# A nanobody against a HIT family hydrolase, one mutation at a time

The target was a protein from unclassified Candidatus Dependentiae, annotated as diadenosine tetraphosphate (Ap4A) hydrolase and other HIT family hydrolase.

Target sequence: MVRVMDIKNCIFCKIIAKEIPSDIILENDDILVIKDLHPKAPIHYLIIPKKHIVNIKELHDADLLNAAQIMIAARELSRKLSGDGSFRLIMNNGADSGQSVFHMHCHFLSGKKMLDF

Starting nanobody, numbered sequentially along the chain: EVQLVESGGGLVQPGGSLRLSCAASGFFIMLYAMSWVRQAPGKGLEWIGRIRSSGKTNYNPSLKSLVTISRDNSKNTLYLQMNSLRAEDTATYYCAKGDFFYESDDHFGNIDYWGQGTTVTVSS

Predicted starting complex, target first:
Amino acid sequence: MVRVMDIKNCIFCKIIAKEIPSDIILENDDILVIKDLHPKAPIHYLIIPKKHIVNIKELHDADLLNAAQIMIAARELSRKLSGDGSFRLIMNNGADSGQSVFHMHCHFLSGKKMLDF
Amino acid sequence: EVQLVESGGGLVQPGGSLRLSCAASGFFIMLYAMSWVRQAPGKGLEWIGRIRSSGKTNYNPSLKSLVTISRDNSKNTLYLQMNSLRAEDTATYYCAKGDFFYESDDHFGNIDYWGQGTTVTVSS
């Protein structure tokens, strides 16, 4: 079943549609990269597929290209970093794991030595 | 290493049809926007169209009725079908790989790699 109401109320879908403003870093037809509003590192971006996919658990085989594009986006972002290009990727799947916007996205964190996890 | 090799050019009569191929290596075409561009003798570059990673296509409006872009991801090959060819379609035809990030309306500014081109001559 299509979750039309989730799309209608999704903050990332509204940003993708340019209905509300954001600090866009880079984009293409399929991917949007924005600054996180509450950064946890000197560089904290969100890599957001423009297609509304709730999270990894809800990823269908027809959408696997969108997942690959997140990894490619991370690679291209890392090539723009100073130093050795170090970064951490975090994807939260589900509310208990810290997902608060139910539109699949990946945190890209850089610019400091990261804590052990 | 990224390579783009166009083929299928040659002499064709007015009103004829031609299919150009672009064999890609060093990357998967399904992950990038791929474009066709042409350059008539003594003229500037003219963007023909683009196929996105999703498979959706966009065309130069002045050429839309004459061209079709397709691909075969299993062969890593891009195609340009051209119909109802005219003398003004005489040009060198290039395939091009886009950068991963780009603005949707920038047809040329985000091209990463170009092929060597294949020449199409439309003449009686």
């Amino acid at each position: 079943m299509v979750r039309v109401m989730d799309i209608k109320n999704c903050i990332f879908c509204k940003i993708i549609a340019k209905e509300i403003p954001s600090d866009i870093i880079l984009e293409n037809d399929d991917i949007l990269v924005i600054k996180d509003l509450h950064p946890k590192a000197p560089i904290h971006y969100l890599i957001i597929p423009k297609k509304h996919i709730v999270n990894i658990k809800e990823l269908h085989d027809a959408d696997l290209l969108n997942a690959a594009q997140i990894m490619i986006a991370a690679r291209e972002l890392s090539r723009k970093l100073s130093g050795d290009g170090s970064f951490r990727l975090i994807m939260n799947n589900g509310a208990d794991s810290g997902q608060s916007v139910f539109h699949m996205h990946c945190h890209f964190l850089s610019g400091k030595k990261m804590l052990d996890f | 290493e990224v390579q783009l090799v166009e083929s299928g050019g040659g002499l064709v009569q007015p009103g004829g049809s031609l299919r150009l191929s672009c064999a890609a290596s060093g990357f998967f075409i399904m992950l990038y926007a791929m474009s066709w561009v042409r350059q008539a003798p003594g003229k500037g570059l003219e963007w023909i169209g683009r196929i996105r990673s999703s498979g959706k296509t966009n065309y130069n409006p002045s050429l839309k009725s004459l061209v079709t872009i397709s691909r075969d991801n299993s062969k890593n090959t891009l195609y340009l079908q051209m119909n109802s060819l005219r003398a003004e379609d005489t040009a060198t035809y290039y395939c091009a790989k886009g950068d991963f990030f780009y603005e949707s309306d920038d047809h040329f500014g985000n091209i990463d790699y170009w092929g060597q081109g294949t020449t199409v001559t439309v003449s009686s």

All structures and outcomes here are computed predictions, and none has been checked at the bench.

## CDR3 and CDR1 along a strand, loop and helix

The first mutant carried Y102S in CDR3. The nanobody's Tyr102 paired its backbone with that of the target's strand residue Glu27, lay against loop residues Asn28 and Asp29, and hydrogen-bonded to Asp29. Grafting Y102S onto the starting design left its predicted grip about the same. Serine only grazed Asn28, which suggested that the tyrosine's contacts were dispensable. The starting design remained the template, the best design so far and the base for each new mutant.

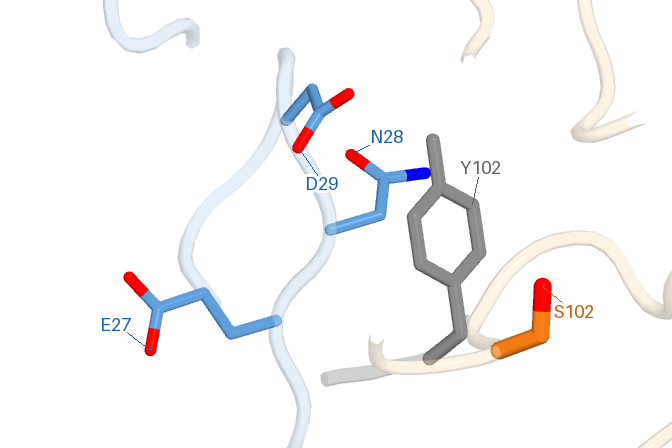
Y102S beside target Glu27, Asn28 and Asp29, with the old side chain gray, the new one orange and the target's residues blue. Only one of the repeated predictions is pictured each time, with dashes for its possible hydrogen bonds; the text counts only contacts that most of the models share.

In CDR1, Y32F removed the hydroxyl from Tyr32, which hydrogen-bonded to Arg75 on the target's helix. With this mutation applied, binding was expected to persist much as before. Phenylalanine found no lasting contact, so the bond to Arg75 probably contributed little. The template kept its tyrosine.

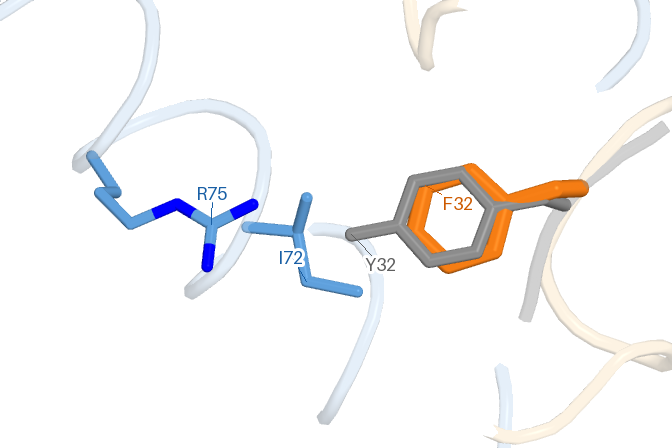
Y32F with target Ile72 and Arg75.

S104D put a negative charge on CDR3's Ser104, which only brushed the target's Asp29. What it did, in the model, was leave binding roughly as it was. The aspartate had no steady partner, and contacts elsewhere in the loop were both gained and lost. The position seemed too peripheral to matter much, and the mutation was set aside.

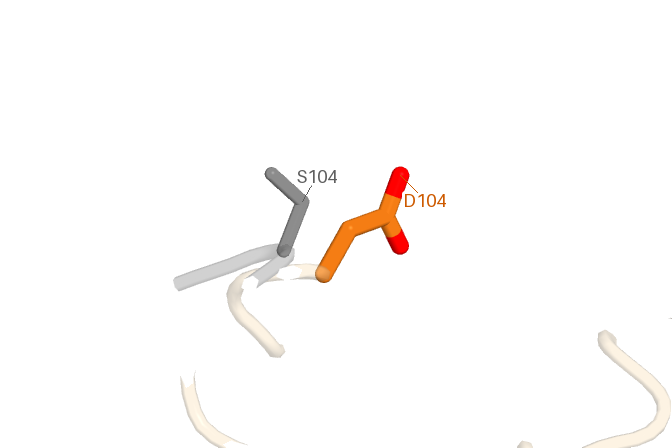
S104D, with the old binder laid onto the new pose and no target residue near enough to draw.

F101K replaced CDR3's Phe101, which reached from the target's strand residues Leu26, Glu27 and Val33 across to Ala73 and Glu76 on the helix. Adding it to the template greatly loosened the predicted grip. The mutant could not be placed reliably on the target, so there were no contacts to explain the loss. A charged amine is costly to bury, however, and plausibly suited this largely nonpolar patch poorly. Phe101 stayed.

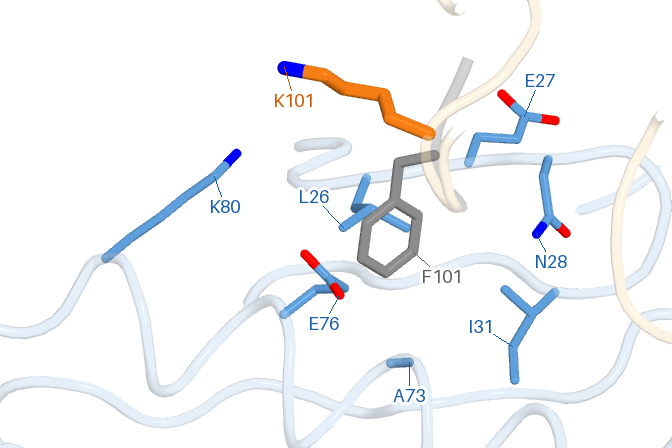
F101K among target residues including Leu26, Glu27, Ala73 and Glu76.

Y102T put a small, branched side chain where the nanobody's Tyr102 met the target's Glu27, Asn28 and Asp29. When it was applied, predicted binding hardly moved. Threonine kept only the backbone pairing with Glu27, while the neighboring Glu103 picked up target Leu26 and a salt bridge to target Lys80. Backbone pairing needs no ring, which may be part of why the swap was tolerated. The template was unchanged.

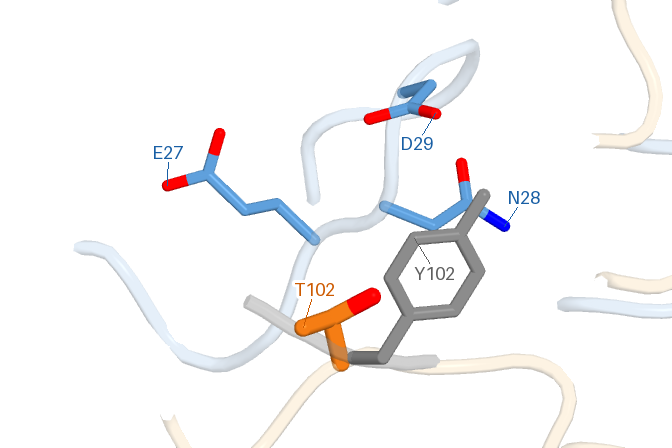
Y102T next to target Glu27, Asn28 and Asp29.

## The face of the helix

L31F enlarged CDR1's Leu31, which rested on the target's Leu65 and Ile72. Its computed effect was to boost binding. Phenylalanine kept both partners and added Ala68 and Gln69 between them. The broader ring probably covered more of this mostly nonpolar helix face, shielding it from water. This mutant became the template.

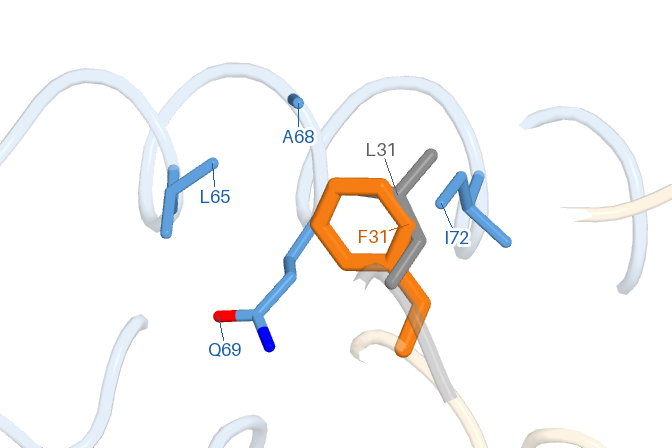
L31F against target Leu65, Ala68, Gln69 and Ile72.

F100L made the opposite exchange in CDR3. The nanobody's Phe100 lay against the target's Gln69, Ile72, Ala73 and Glu76, with its backbone hydrogen-bonded to Asn28. Grafting in leucine sharply weakened the modelled hold on the target. No trustworthy pose emerged, so the cause was uncertain, but hydrophobicity alone seemed a poor substitute for a broad, flat ring. The mutation was dropped.

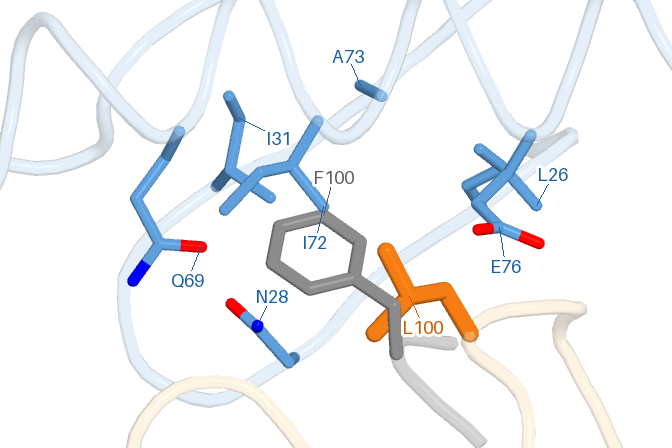
F100L with target residues including Asn28, Gln69, Ile72, Ala73 and Glu76.

## The acidic loop and the neighboring strands

R52H changed CDR2's Arg52, which leaned on the target's Asp29 and formed a salt bridge with it. With histidine in place, binding was expected to stay about level. His52 still touched Asp29 and now hydrogen-bonded to it, suggesting that a polar partner could serve without a full positive charge. The template retained arginine.

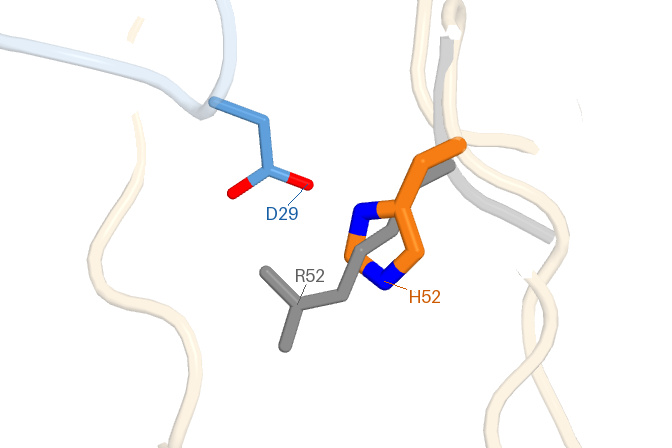
R52H beside target Asp29.

F101H put a smaller, polar ring where the nanobody's Phe101 spanned the target's Leu26, Glu27, Val33, Ala73 and Glu76. What it did was reduce predicted binding. Histidine kept Leu26 and hydrogen-bonded to the backbone of Glu27, but lost Val33 and the helix. The nanobody's Asp99 also ended up near the like-charged target Glu76. The new bond apparently could not repay the lost packing, and the mutant was not kept.

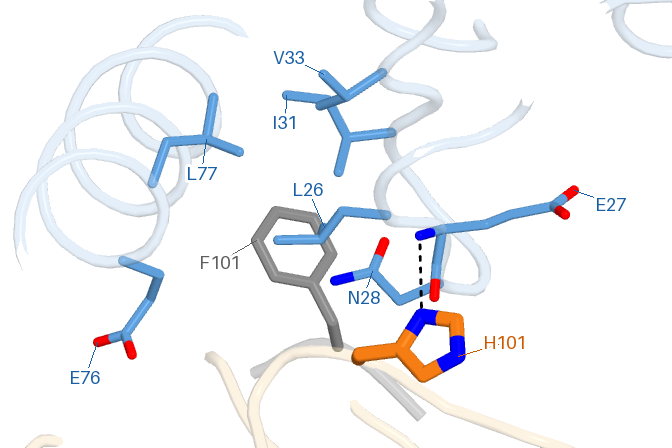
F101H among target residues including Leu26, Glu27, Val33 and Glu76.

S54Y added a large ring at CDR2's Ser54, which had no consistent contact with the target. Placing it on the template left the computed grip essentially unchanged. Tyrosine settled against the target's Asp30 and Leu65 and hydrogen-bonded to both the backbone and side chain of Asn66. Meanwhile, the nanobody's Ser53 lost its bond to Asp30, and its Asp99 sat near target Glu76. Gains and losses may have cancelled out, and Ser54 stayed.

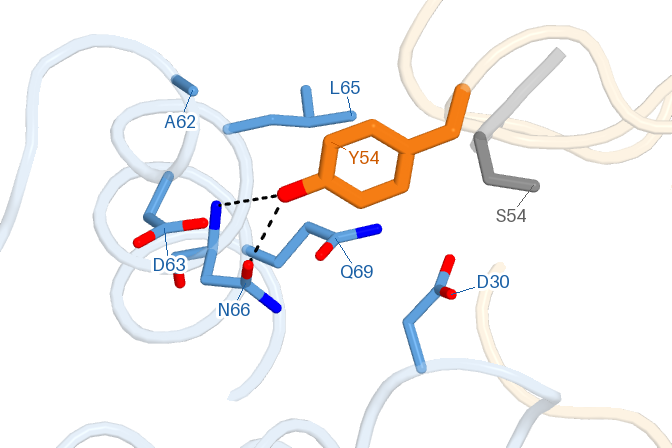
S54Y, with the old binder laid onto the new pose, near target residues including Asp30, Leu65 and Asn66.

## Between the strands and the helix

F101K came up again, now on the template carrying L31F, where Phe101 still bridged the target's strands and helix. When it was applied, predicted binding weakened severely. This time there was a pose to inspect: lysine merely skimmed target Glu27, and the nanobody's Phe100 lost target Gln69 while gaining Leu26. That fit the idea that a flexible, charged chain could not replace the ring's packing. The template stood.

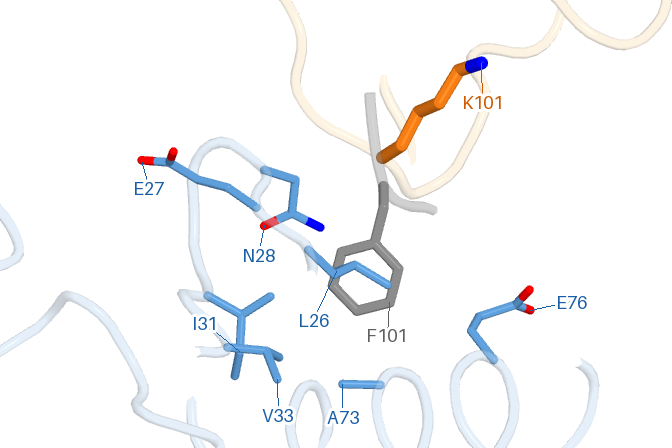
F101K with target residues including Leu26, Glu27, Val33 and Ala73.

F101Y added just a hydroxyl to the same ring, which touched the target's Leu26, Glu27, Val33, Ala73 and Glu76. The modelled result was a large drop in binding. Tyrosine kept only Leu26 of those partners and met target Lys80 instead. The site probably offered neither room nor a bonding partner for a polar tip, displacing the whole ring. Phenylalanine was retained.

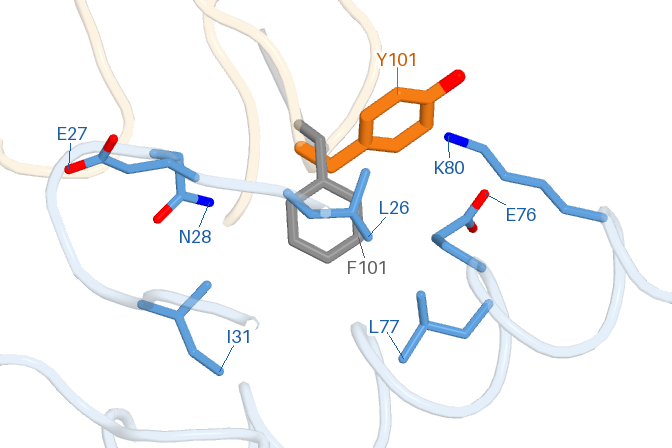
F101Y near target residues including Leu26, Glu76, Leu77 and Lys80.

F100Y added the same hydroxyl next door, where the nanobody's Phe100 covered the target's Gln69, Ile72, Ala73 and Glu76. Grafting it onto the template improved the predicted grip. Tyrosine stayed on the helix, kept the backbone bond to target Asn28, and hydrogen-bonded to both the backbone and side chain of Gln69. Elsewhere, the nanobody's Phe101 gained target Leu77 and its Ser54 gained Asp29, though its Phe31 lost Ala68. Here the hydroxyl had polar partners within reach, which likely explained why neighboring rings responded so differently. F100Y joined L31F in the template.

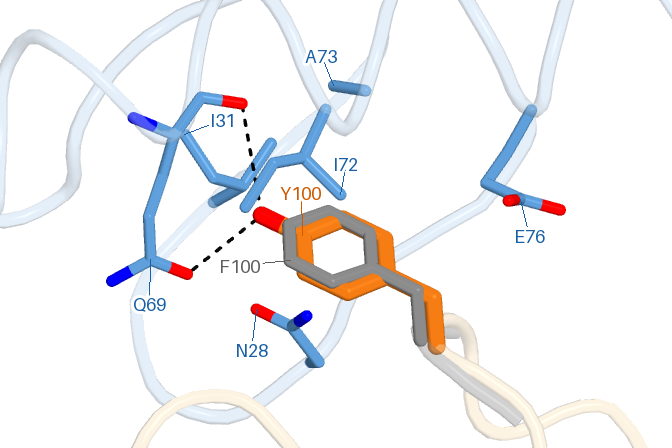
F100Y with target Asn28, Ile31, Gln69, Ile72, Ala73 and Glu76.

F101A cut the nanobody's Phe101, whose target partners now included Leu77, down to a methyl group. With this change, binding was expected to weaken. Alanine reached only target Leu26, and the nanobody's Glu103 lost the contacts it made with Leu26 and Lys80 in this template. The penalty was milder than lysine's or tyrosine's had been on earlier templates, so underfilling the site may cost less than offering it a long side chain with a polar end. The mutation was discarded.

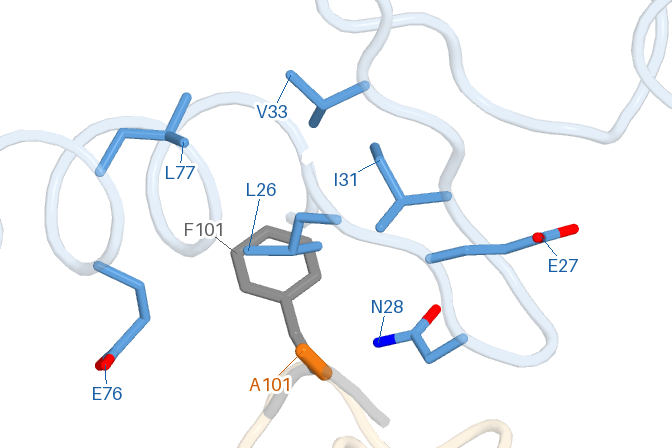
F101A among target residues including Leu26, Val33, Glu76 and Leu77.

## Around the target's Asn28, Asp29 and Asp30

S53T added a methyl group to CDR2's Ser53, which hydrogen-bonded to the target's Asp30. What it did, by prediction, was boost binding. Threonine kept that bond and made no new contact, while the nanobody's Ser54 let go of target Asp29 and its Tyr100 stopped packing against Asn28. The contacts did not explain the gain, although a branched side chain might have steadied the loop. S53T was carried into the template.

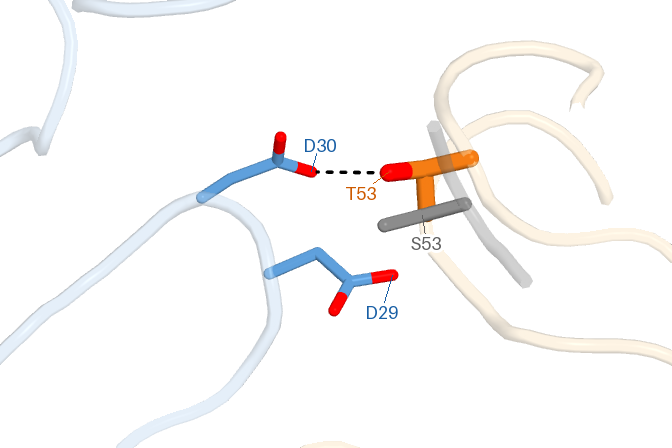
S53T beside target Asp29 and Asp30.

Y102V placed a small nonpolar residue where the nanobody's Tyr102 ran along the target's Glu27, Asn28 and Asp29. Grafting it in left the modelled grip about where it was. Valine preserved the backbone pairing with Glu27 and the packing against Asn28, but gave up Asp29. As with serine and threonine, the ring appeared to be optional. The template did not change.

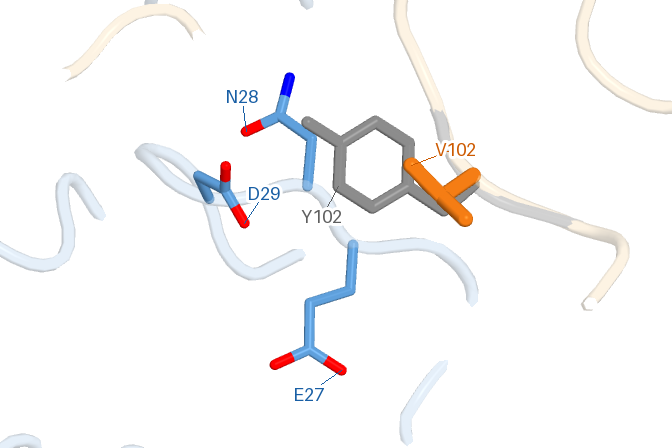
Y102V alongside target Glu27, Asn28 and Asp29.

Y100M substituted a flexible chain for the nanobody's Tyr100, which bonded to the target's Asn28 and Gln69 and rested on Ile72, Ala73 and Glu76. When it was applied, computed binding fell steeply. Methionine kept the backbone bond to Asn28 and touched Gln69, Ile72 and Ala73, but lost Glu76 and the hydrogen bonds to Gln69. The adjacent Phe101 also slipped off target Leu77. Together with the leucine mutant, this pointed to a need for an aromatic ring, and Tyr100 stayed.

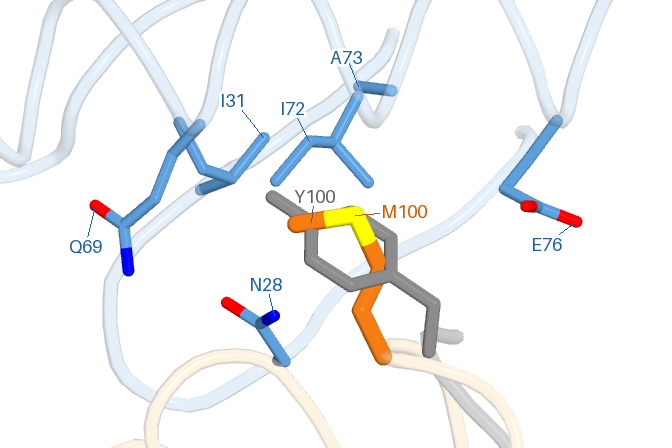
Y100M with target Asn28, Ile31, Gln69, Ile72, Ala73 and Glu76.

## The whole interface

The top-ranked design combined L31F, S53T and F100Y. It was predicted to bind far better than the starting nanobody, with moderate confidence in the modelled interface.

Its sequence: EVQLVESGGGLVQPGGSLRLSCAASGFFIMFYAMSWVRQAPGKGLEWIGRIRTSGKTNYNPSLKSLVTISRDNSKNTLYLQMNSLRAEDTATYYCAKGDYFYESDDHFGNIDYWGQGTTVTVSS

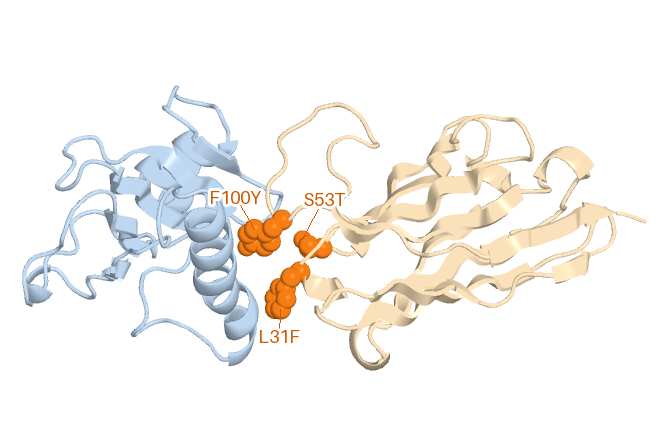
The whole final complex, with the target pale blue, the nanobody pale orange and the side chains that differ from the start as orange spheres.

The predictions favored a binder built around adjacent aromatic residues in CDR3. Position 101 did best with phenylalanine, a nonpolar ring lodged between the target's strands and helix. Position 100 did best with tyrosine, which covered the helix and hydrogen-bonded to target Gln69. In support, the models preferred phenylalanine at binder position 31, over the target's Leu65 and Ile72, and threonine at 53, facing target Asp30.

Binder positions 32, 52, 54, 102 and 104 tolerated the substitutions tried, and extra contacts there did not guarantee a gain. The changes to avoid, according to the predictions, were trading the ring at 100 for a nonaromatic chain, and making 101 small, charged or polar, even by a single hydroxyl.